# Fitting a minibinder to the sheet of a histidine kinase

How can a small protein hold on to a surface that is part oily and part polar? The site on this target, a histidine kinase from Bradyrhizobium (possibly a single domain of it), combined strands bearing aromatic side chains with loops offering backbone groups and scattered charges. A binder had to cover the nonpolar surface while replacing the hydrogen bonds that polar groups would otherwise make with water.

Target sequence: MNINPASRIIAELRPKYEIKIDLDERCFLFPAGKSVSQLLLLSDGHTILIDAVYPFNQARTPPRLAALDLDDAREFGRRLVEAVHTARTQLVGTNGIRISINVIANGYHLQFGDMNAATELFLGTGCIWRVCQGLLRIVDLIAPIESN

Starting binder, 63 residues: MVDVYWEDKDFLVLAGTKEEYEKEGKKAIEEYKKKYPGSSFELKEEYEEEEDIVNVRLKRISN

Folding the sequences together gives this model.
Amino acid sequence: MNINPASRIIAELRPKYEIKIDLDERCFLFPAGKSVSQLLLLSDGHTILIDAVYPFNQARTPPRLAALDLDDAREFGRRLVEAVHTARTQLVGTNGIRISINVIANGYHLQFGDMNAATELFLGTGCIWRVCQGLLRIVDLIAPIESN
Amino acid sequence: MVDVYWEDKDFLVLAGTKEEYEKEGKKAIEEYKKKYPGSSFELKEEYEEEEDIVNVRLKRISN
Repeated sequence: MNINPASRIIAELRPKYEIKIDLDERCFLFPAGKSVSQLLLLSDGHTILIDAVYPFNQARTPPRLAALDLDDAREFGRRLVEAVHTARTQLVGTNGIRISINVIANGYHLQFGDMNAATELFLGTGCIWRVCQGLLRIVDLIAPIESN
Repeated sequence: MVDVYWEDKDFLVLAGTKEEYEKEGKKAIEEYKKKYPGSSFELKEEYEEEEDIVNVRLKRISN
């Protein structure tokens, strides 16, 4: 069974929007066993792709962590901010897309997919706000909220 | 020598060759467990055969 259905979405998607999030602290993927230097957010305006990027390894295709529709991506951004502010675990998604945001002692532990087959991303506290801002930024680029 | 990618009260994440894991990695896991008596742990291992690397994630589950 595929651990993360988003990893099956073809790379030929032509994005209209792209945000690169630098992960300057040690950030690590499991089970891939790789440090991650960036998260890449790509969107055609309907789907937001979240891809990991490896620092120096050219031999391996970095994993796609998620493919979210706009509502799920907005919720993910909101829940990331909530996790940072409250220091409490947050859950995102429905039956098809599950993301756990766990607050741990030295940072954050994110799980993408089912519990038994999840891709896990460890994020240091130094970069979590950049991840929050990047995700909220790409959602706003696609569907800006009317000013009040 | 194993590389430790993450260590706090909630997780130990490390990697090494199969030989390094058997010799050093498993010892590091036992030392980690000794720091938290009464806890249970969930261990996950993934072996990358092409590069001879075992990726290990140990999660602490508090009682």

All structures and binding outcomes here were computed, not measured. Each variant was built from the best design so far, called the parent, and compared with it. Substitutions always refer to the binder.

## Variant 1

The first variant combined p.Trp6Arg and p.Val56Asp. Trp6, on the binder's first strand, lay against target Ile104, Asn106, Gly107, Phe122, Leu123 and Gly124, while Val56 only grazed target Phe30.

Per the model, the pair probably lowered affinity greatly, and no reliable binding arrangement emerged. Replacing a broad ring with a flexible, charged chain plausibly cost nonpolar contact, though Asp56 may also have disturbed its strand.

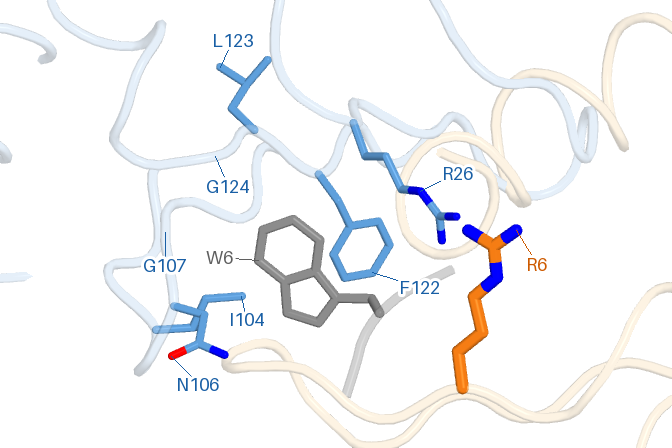
p.Trp6Arg is laid onto the parent's pose near target Ile104, Asn106 and Phe122, with the old side chain gray, the new one orange and target residues blue. Each close-up shows one of several predicted models, with close polar atoms joined by dashes; the discussion ignores those that don't recur across predictions.

## Variant 2

Next came p.Val4Thr, p.Asp10Asn, p.Lys44Leu and p.Glu46Leu. Val4 had no lasting contact, Asp10 touched target Ile104 and hydrogen-bonded to the Ala105 backbone, and Glu46 rested on target Pro31. Lys44 met target Phe30, the Met115 backbone and, through a salt bridge, Glu120.

Once these were made, the predicted interaction was severely undermined, leaving the binder's placement uncertain. Leucine can supply neither of lysine's polar bonds, which is one possible cause.

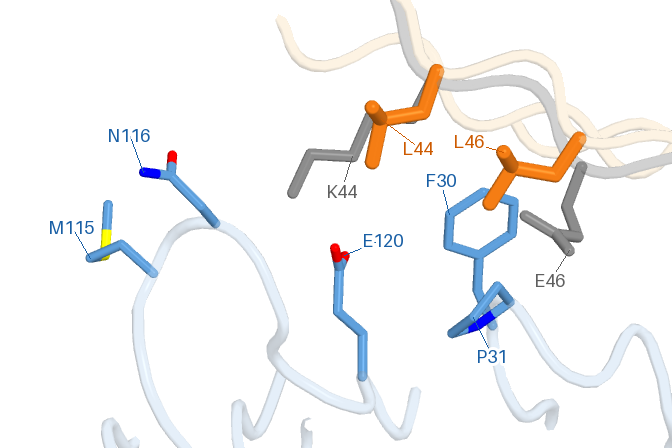
p.Lys44Leu and p.Glu46Leu are laid onto the parent's pose beside target Phe30, Pro31, Met115 and Glu120.

## Variant 3

This variant carried p.Glu7Pro, p.Asp10Asn, p.Phe11Met and p.Asn55Asp. Glu7's backbone bonded to target Asn106, and Asp10 met target Ile104 and Ala105. Phe11 sat against target Ile104, His109 and Phe122, and Asn55 against target Phe30 and Gly33.

Predicted affinity fell steeply, with no dependable pose. Proline lacks a backbone NH and may have distorted the first strand, but the other substitutions could have contributed.

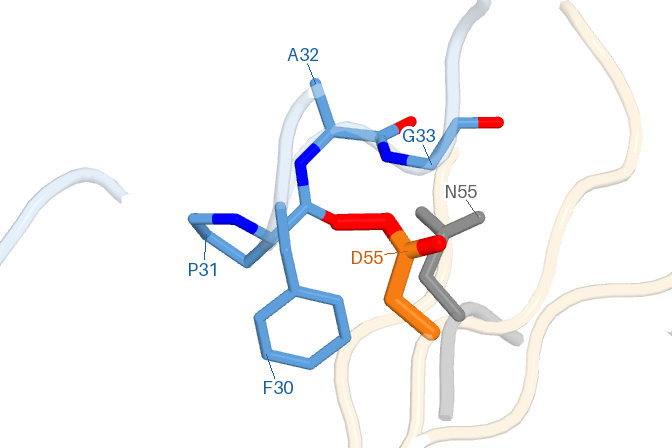
p.Asn55Asp is shown with target Phe30, Pro31, Ala32 and Gly33.

## Variant 4

The substitutions were p.Trp6Asn, p.Asp8Tyr and p.Phe11Met. Trp6 and Phe11 shared the patch around target Ile104 and Phe122, while Asp8 touched target Ala105 and Asn106 and bonded to the latter's backbone.

The model suggested that the trio lowered affinity. The binder adopted a different pose: Tyr8 lay on target Gln111 and bonded to the Gly113 backbone, Asn6 brushed target Gln111, and Met11 found no steady partner. Losing both aromatic rings probably released the original patch.

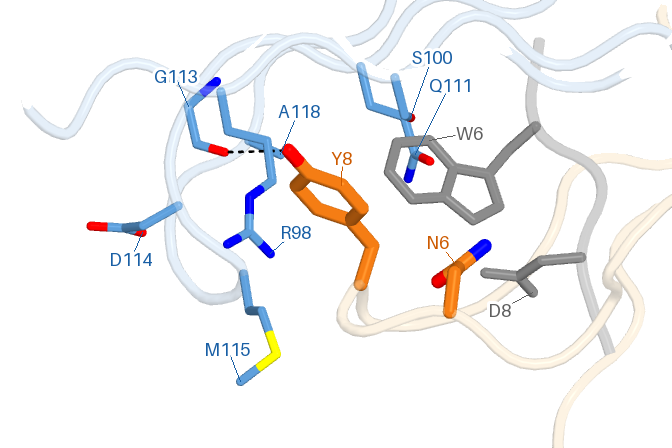
p.Asp8Tyr and p.Trp6Asn appear near target Gln111 and Gly113, with the parent laid onto the variant's pose.

## Variant 5

Here p.Phe11Gln and p.Val13Asn accompanied p.Glu45Val. Phe11 and Val13 both touched target Phe122, with Val13 also reaching target Phe28. Glu45 skimmed target Phe30.

With these in place, the modelled interaction was badly weakened, and the binder could not be placed with confidence. Two polar amides were probably poor partners for the target's aromatic rings.

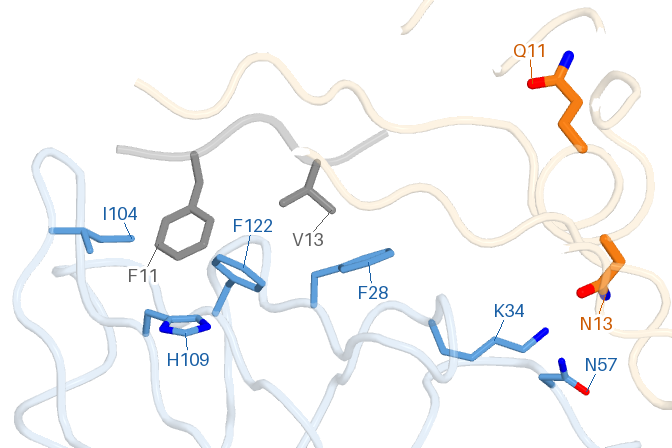
p.Phe11Gln and p.Val13Asn are laid onto the parent's pose by target Phe28, Ile104, His109 and Phe122.

## Variant 6

This set comprised p.Val4Gln, p.Asp8Asn, p.Val13Met and p.Glu46Arg. Val4 had no regular partner, Asp8 bonded to target Asn106, Val13 touched target Phe28 and Phe122, and Glu46 met target Pro31.

Computed affinity dropped sharply, and no trustworthy pose remained. Methionine may have crowded a space suited to valine, although there were no contacts with which to check this.

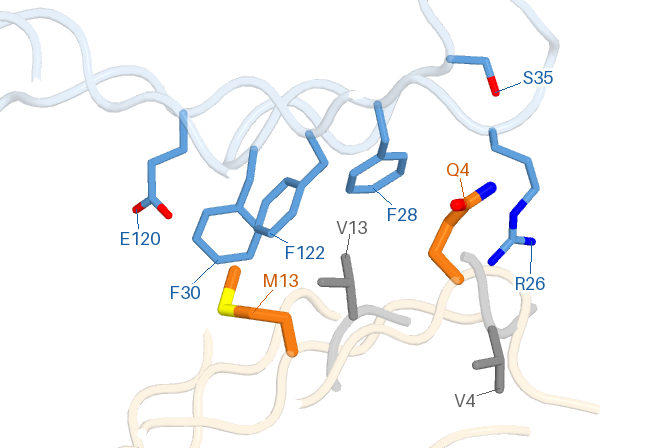
p.Val13Met and p.Val4Gln are shown with target Arg26, Phe28, Phe30 and Phe122.

## Variant 7

The binder received p.Glu7His, p.Glu48Asp and p.Asn55Pro. Glu7 had its backbone bond to target Asn106, Glu48 lightly touched target Ala32, Gly33, Lys34 and Arg60, and Asn55 lay on target Phe30 and Gly33.

According to the model, these probably reduced affinity a great deal, and the pose was unresolved. Proline within the binder's fourth strand was a reasonable suspect, since it interrupts sheet hydrogen bonding.

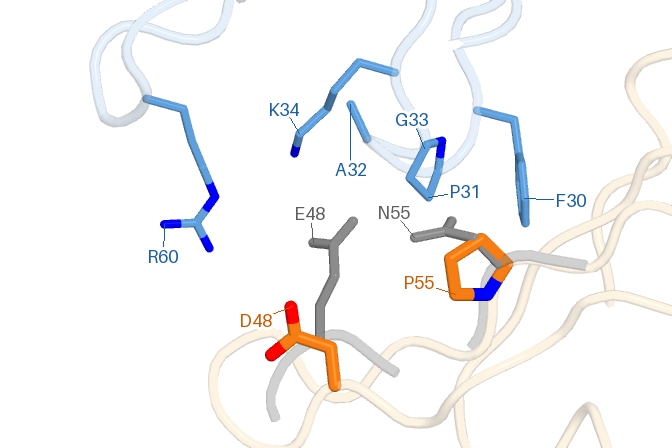
p.Asn55Pro and p.Glu48Asp are laid onto the parent's pose near target Phe30, Gly33, Lys34 and Arg60.

## Variant 8

This variant joined p.Tyr5Asn, p.Phe11Leu and p.Glu45Gln. Tyr5 rested on target Phe28, Phe11 on target Ile104, His109 and Phe122, and Glu45 just reached target Phe30.

Once they were introduced, the predicted interaction was heavily undermined, with no convincing placement. Leucine is nonpolar but may not have replaced Phe11's flat ring, and Asn5 offered target Phe28 little nonpolar surface.

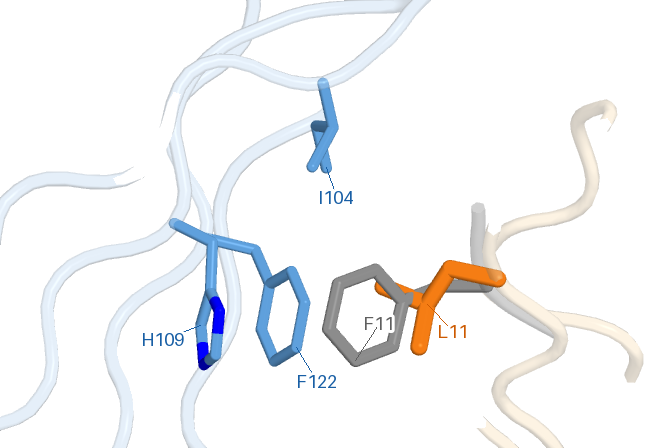
p.Phe11Leu is shown with target Ile104, His109 and Phe122.

## Variant 9

The pair p.Tyr5Leu and p.Glu46His changed the residues lying on target Phe28 and Pro31, respectively.

Predicted affinity rose, and this variant became the parent. Both new residues kept those partners. Binder Trp6 additionally reached target Arg26 and Phe28, and binder Asn55 gained a bond to the target Ala32 backbone. Contacts from binder Asn55 to target Gly33 and binder Arg57 to target Phe122 disappeared. The smaller leucine may have let the sheet settle differently, or histidine's ring may have suited the proline better.

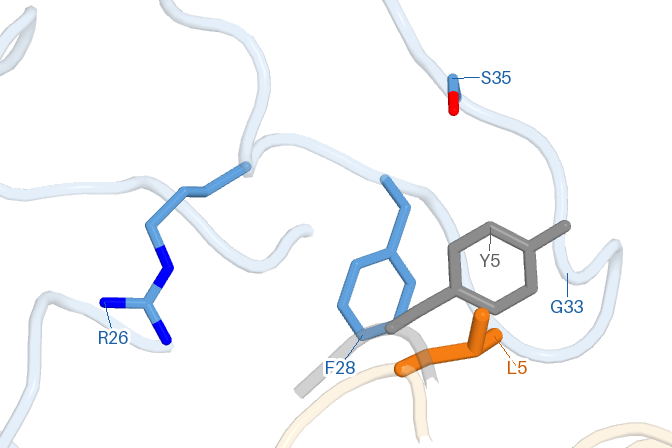
p.Tyr5Leu is shown with target Arg26, Phe28, Gly33 and Ser35.

## Variant 10

The next set was p.Leu5Glu, p.Asp10Lys, p.Lys44Arg and p.Val56Thr. Leu5 touched target Phe28, Asp10 bonded to target Ala105, Lys44 linked target Met115 and Glu120, and Val56 grazed target Phe30.

Per the model, affinity probably fell by a wide margin. Lys10 still touched target Ile104 but lost the backbone bond. Arg44 kept the salt bridge while switching its backbone bond to target Ala118, and Thr56 remained marginal. Glu5 put a charge against target Phe28, which may have been costly. Binder Trp6 lost that ring, and binder Asn55 its bond to target Ala32.

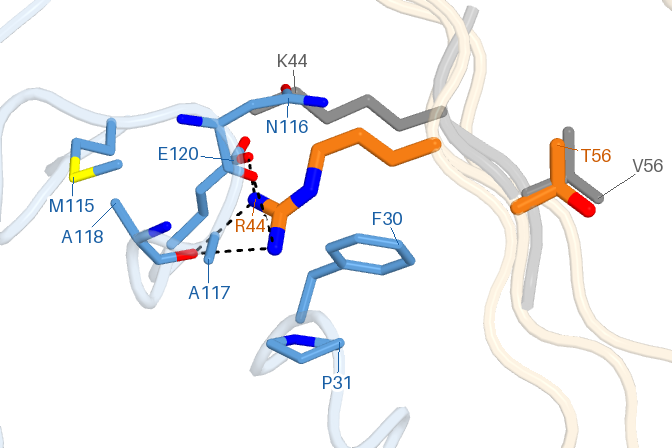
p.Lys44Arg and p.Val56Thr are shown with target Phe30, Met115, Ala118 and Glu120.

## Variant 11

This variant combined p.Glu7Asp, p.Pro37Lys, p.Ile53Arg and p.Asn55Ser. Glu7 now only brushed target Asn106, and Pro37 and Ile53 had no steady contacts. Asn55 lay on target Phe30 and bonded to the Pro31 and Ala32 backbone.

Once these were made, the predicted interaction was strengthened, and all four were carried forward. Arg53 formed a new hydrogen bond to the target Gly33 backbone, a plausible source of the gain. Ser55 retained target Phe30 and the Pro31 bond, while Asp7 and Lys37 added no contacts.

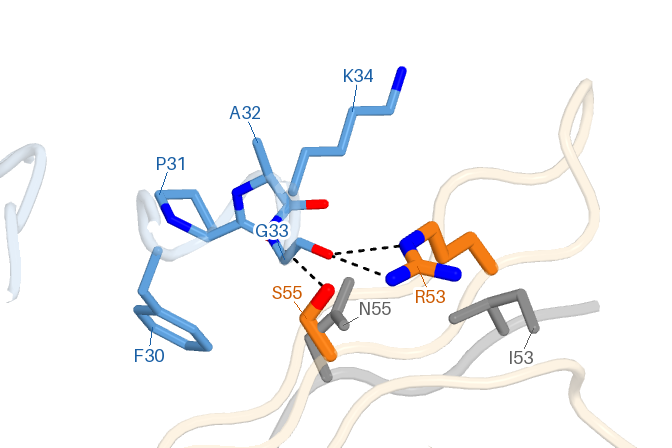
p.Asn55Ser and p.Ile53Arg are shown along target Phe30 through Lys34.

## Variant 12

Here p.Trp6Phe was paired with p.Glu50Tyr. Trp6 spanned target Arg26, Phe28, Ile104, Asn106, Gly107, Phe122 and Leu123, whereas Glu50 lightly touched target Arg60.

Modelled affinity declined markedly. Phe6 no longer reached target Arg26, Gly107 or Leu123, and Tyr50 had no stable contact. The site apparently needed the full breadth of tryptophan, though removing an acid near the target's arginine may also have mattered.

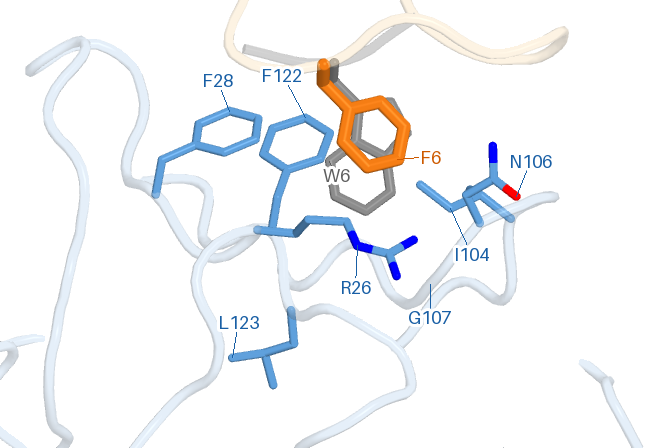
p.Trp6Phe is shown among target Arg26, Phe28, Ile104, Gly107, Phe122 and Leu123.

## Variant 13

The substitutions were p.Asp7Ala, p.Ala15Leu and p.Glu51Tyr. Asp7 skimmed target Asn106, Ala15 fitted against target Gly33, and Glu51 formed salt bridges with target Lys34 and Arg60.

The model indicated a probable large loss of affinity. Ala7 behaved much like Asp7, but Tyr51 lost both salt bridges and Leu15 scarcely met target Gly33. Binder Arg53 also lost its bond to that glycine, and binder Trp6 its contact with target Arg26. Lost charge pairing and added bulk were both likely contributors.

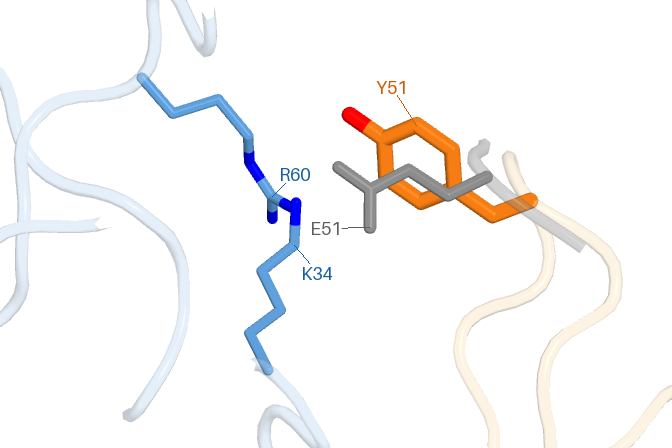
p.Glu51Tyr is shown with target Lys34 and Arg60.

## Variant 14

This variant introduced p.Ala28Leu, p.Leu43Met and p.Glu48Asp. Ala28, in the binder's helix, and Leu43 had no steady target contact, while Glu48 grazed target Arg60.

With these in place, the computed interaction was strengthened, giving a new parent. Asp48 formed a salt bridge with target Arg60, perhaps because its shorter chain positioned the carboxylate better. Leu28 and Met43 stayed off the interface but could have affected the fold. Since p.Glu48Asp had also appeared in variant 7, it evidently could not offset every accompanying change.

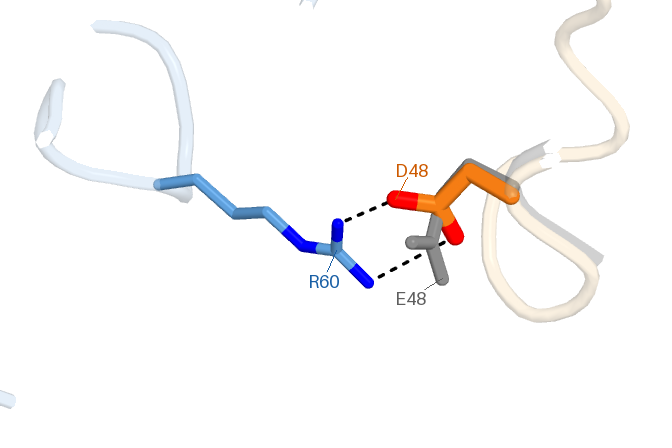
p.Glu48Asp is shown with target Arg60.

## Variant 15

The pair p.Ser55Thr and p.Arg57Val altered two residues lying on target Phe30. Ser55 also bonded to the target Pro31 and Ala32 backbone, and Arg57 paired with target Glu120.

Predicted affinity fell drastically. Thr55 now touched target Trp129, Val57 met target His85 and Trp129, and binder Trp6 lost target Arg26, Phe28 and Gly107. Removing the salt bridge, perhaps together with branching at position 55, seemed to have displaced the binder.

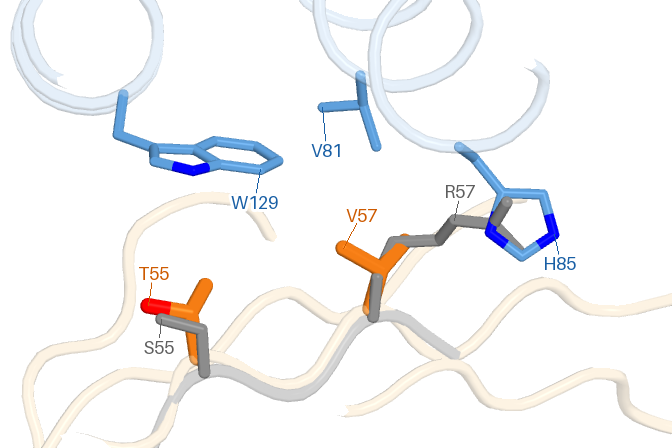
p.Ser55Thr and p.Arg57Val appear near target Val81, His85 and Trp129, with the parent laid onto the variant's pose.

## Variant 16

This set was p.Met1Ser, p.Leu14Ile, p.Asp48Glu and p.Ser62Lys. Of the old residues, only Asp48 steadily engaged the target, through its salt bridge with Arg60.

Per the model, these probably lowered affinity. None of the new residues made a lasting contact, and binder Arg53 no longer lay against target Lys34. Together with variant 14, this suggested a preference for aspartate at position 48, without isolating it.

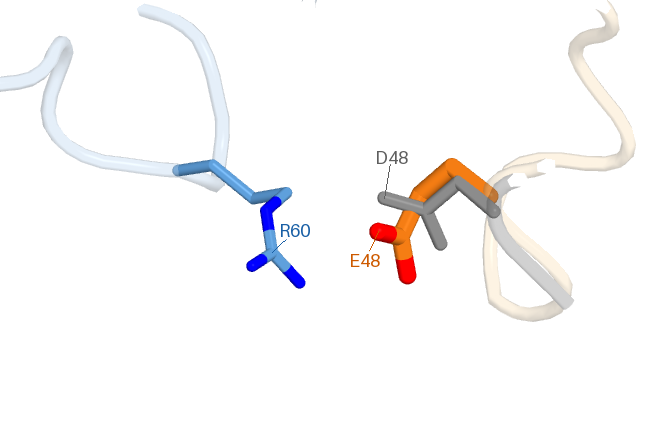
p.Asp48Glu is shown with target Arg60.

## Variant 17

The binder received p.Asp8Ala, p.Asp10Ser, p.Glu51Thr and p.Val56Ala. Asp8 and Asp10 bonded to the target backbone at Asn106 and Ala105, Glu51 paired with target Lys34 and Arg60, and Val56 brushed target Phe30.

Once these were made, the predicted interaction was greatly undermined. Ser10 and Ala56 preserved the old contacts, but Ala8 lost target Asn106 and Thr51 lost both salt bridges. Binder Ala15 and Arg53 also let go of target Gly33. Polar attachments at both ends of the site had apparently loosened.

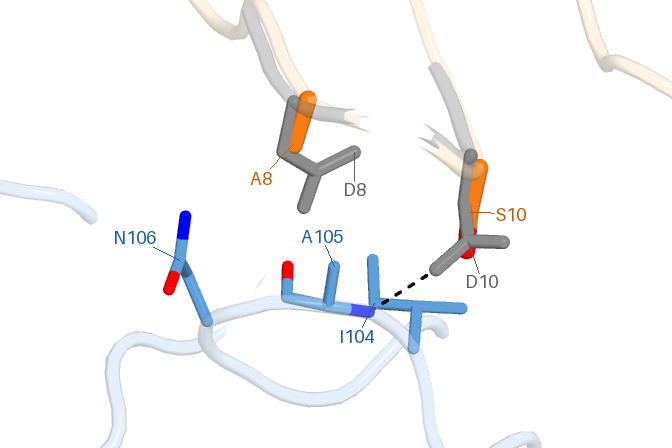
p.Asp8Ala and p.Asp10Ser are shown with target Ile104, Ala105 and Asn106.

## Variant 18

Here p.Asp10Glu accompanied p.Arg57Ala. Asp10 touched target Ile104 and bonded to the Ala105 backbone, while Arg57 lay on target Phe30 and paired with Glu120.

Computed affinity dropped substantially. Glu10 retained both interactions, whereas Ala57 kept only target Phe30. As in variant 15, the missing salt bridge was the likeliest explanation.

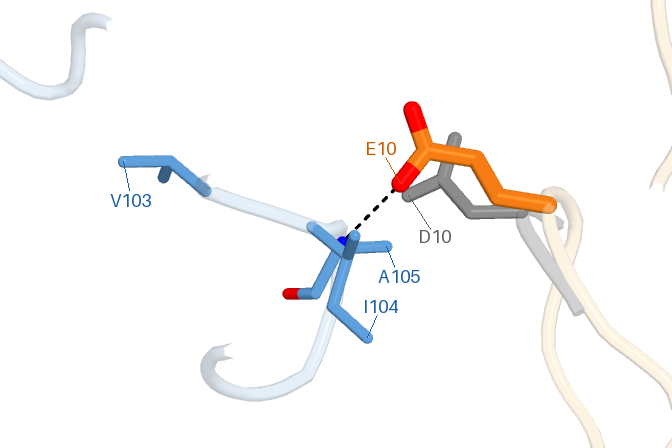
p.Asp10Glu is shown with target Val103, Ile104 and Ala105.

## What the predictions favor

Variant 14 was the best design overall, with a confidently modelled interface and far better predicted binding than the start. It carried p.Tyr5Leu, p.Glu7Asp, p.Ala28Leu, p.Pro37Lys, p.Leu43Met, p.Glu46His, p.Glu48Asp, p.Ile53Arg and p.Asn55Ser.

Final sequence: MVDVLWDDKDFLVLAGTKEEYEKEGKKLIEEYKKKYKGSSFEMKEHYDEEEDRVSVRLKRISN

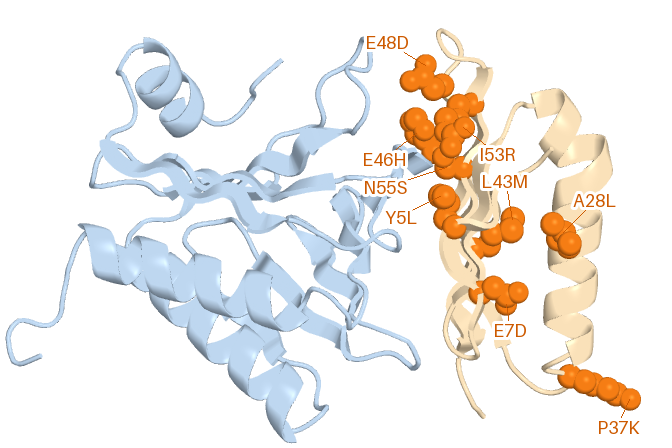
The whole final complex is shown with the target pale blue, the binder pale orange and side chains differing from the start as orange spheres.

Every variant changed several residues, so preferences at single positions remain inferences. At the center, the predictions favor a broad tryptophan at binder position 6, phenylalanine at 11 and compact nonpolar residues at 5 and 13, together covering target Phe28, Ile104 and Phe122. They favor a small residue at 15, facing target Gly33, and accept histidine at 46, against target Pro31.

Around this center, they favor hydrogen bonds to the target's backbone, from binder Asp8 and Asp10 at target Asn106 and Ala105, and from binder Ser55 and Arg53 along target Pro31 to Gly33. They also favor complementary charges: binder Lys44 and Arg57 for target Glu120, and binder Asp48, Glu50 and Glu51 for target Arg60, with Glu51 also reaching target Lys34.

They argue against shrinking the aromatic residues at 6 and 11, placing polar groups against the target's phenylalanines, putting proline in the contacting strands, and removing the charges that pair with the target.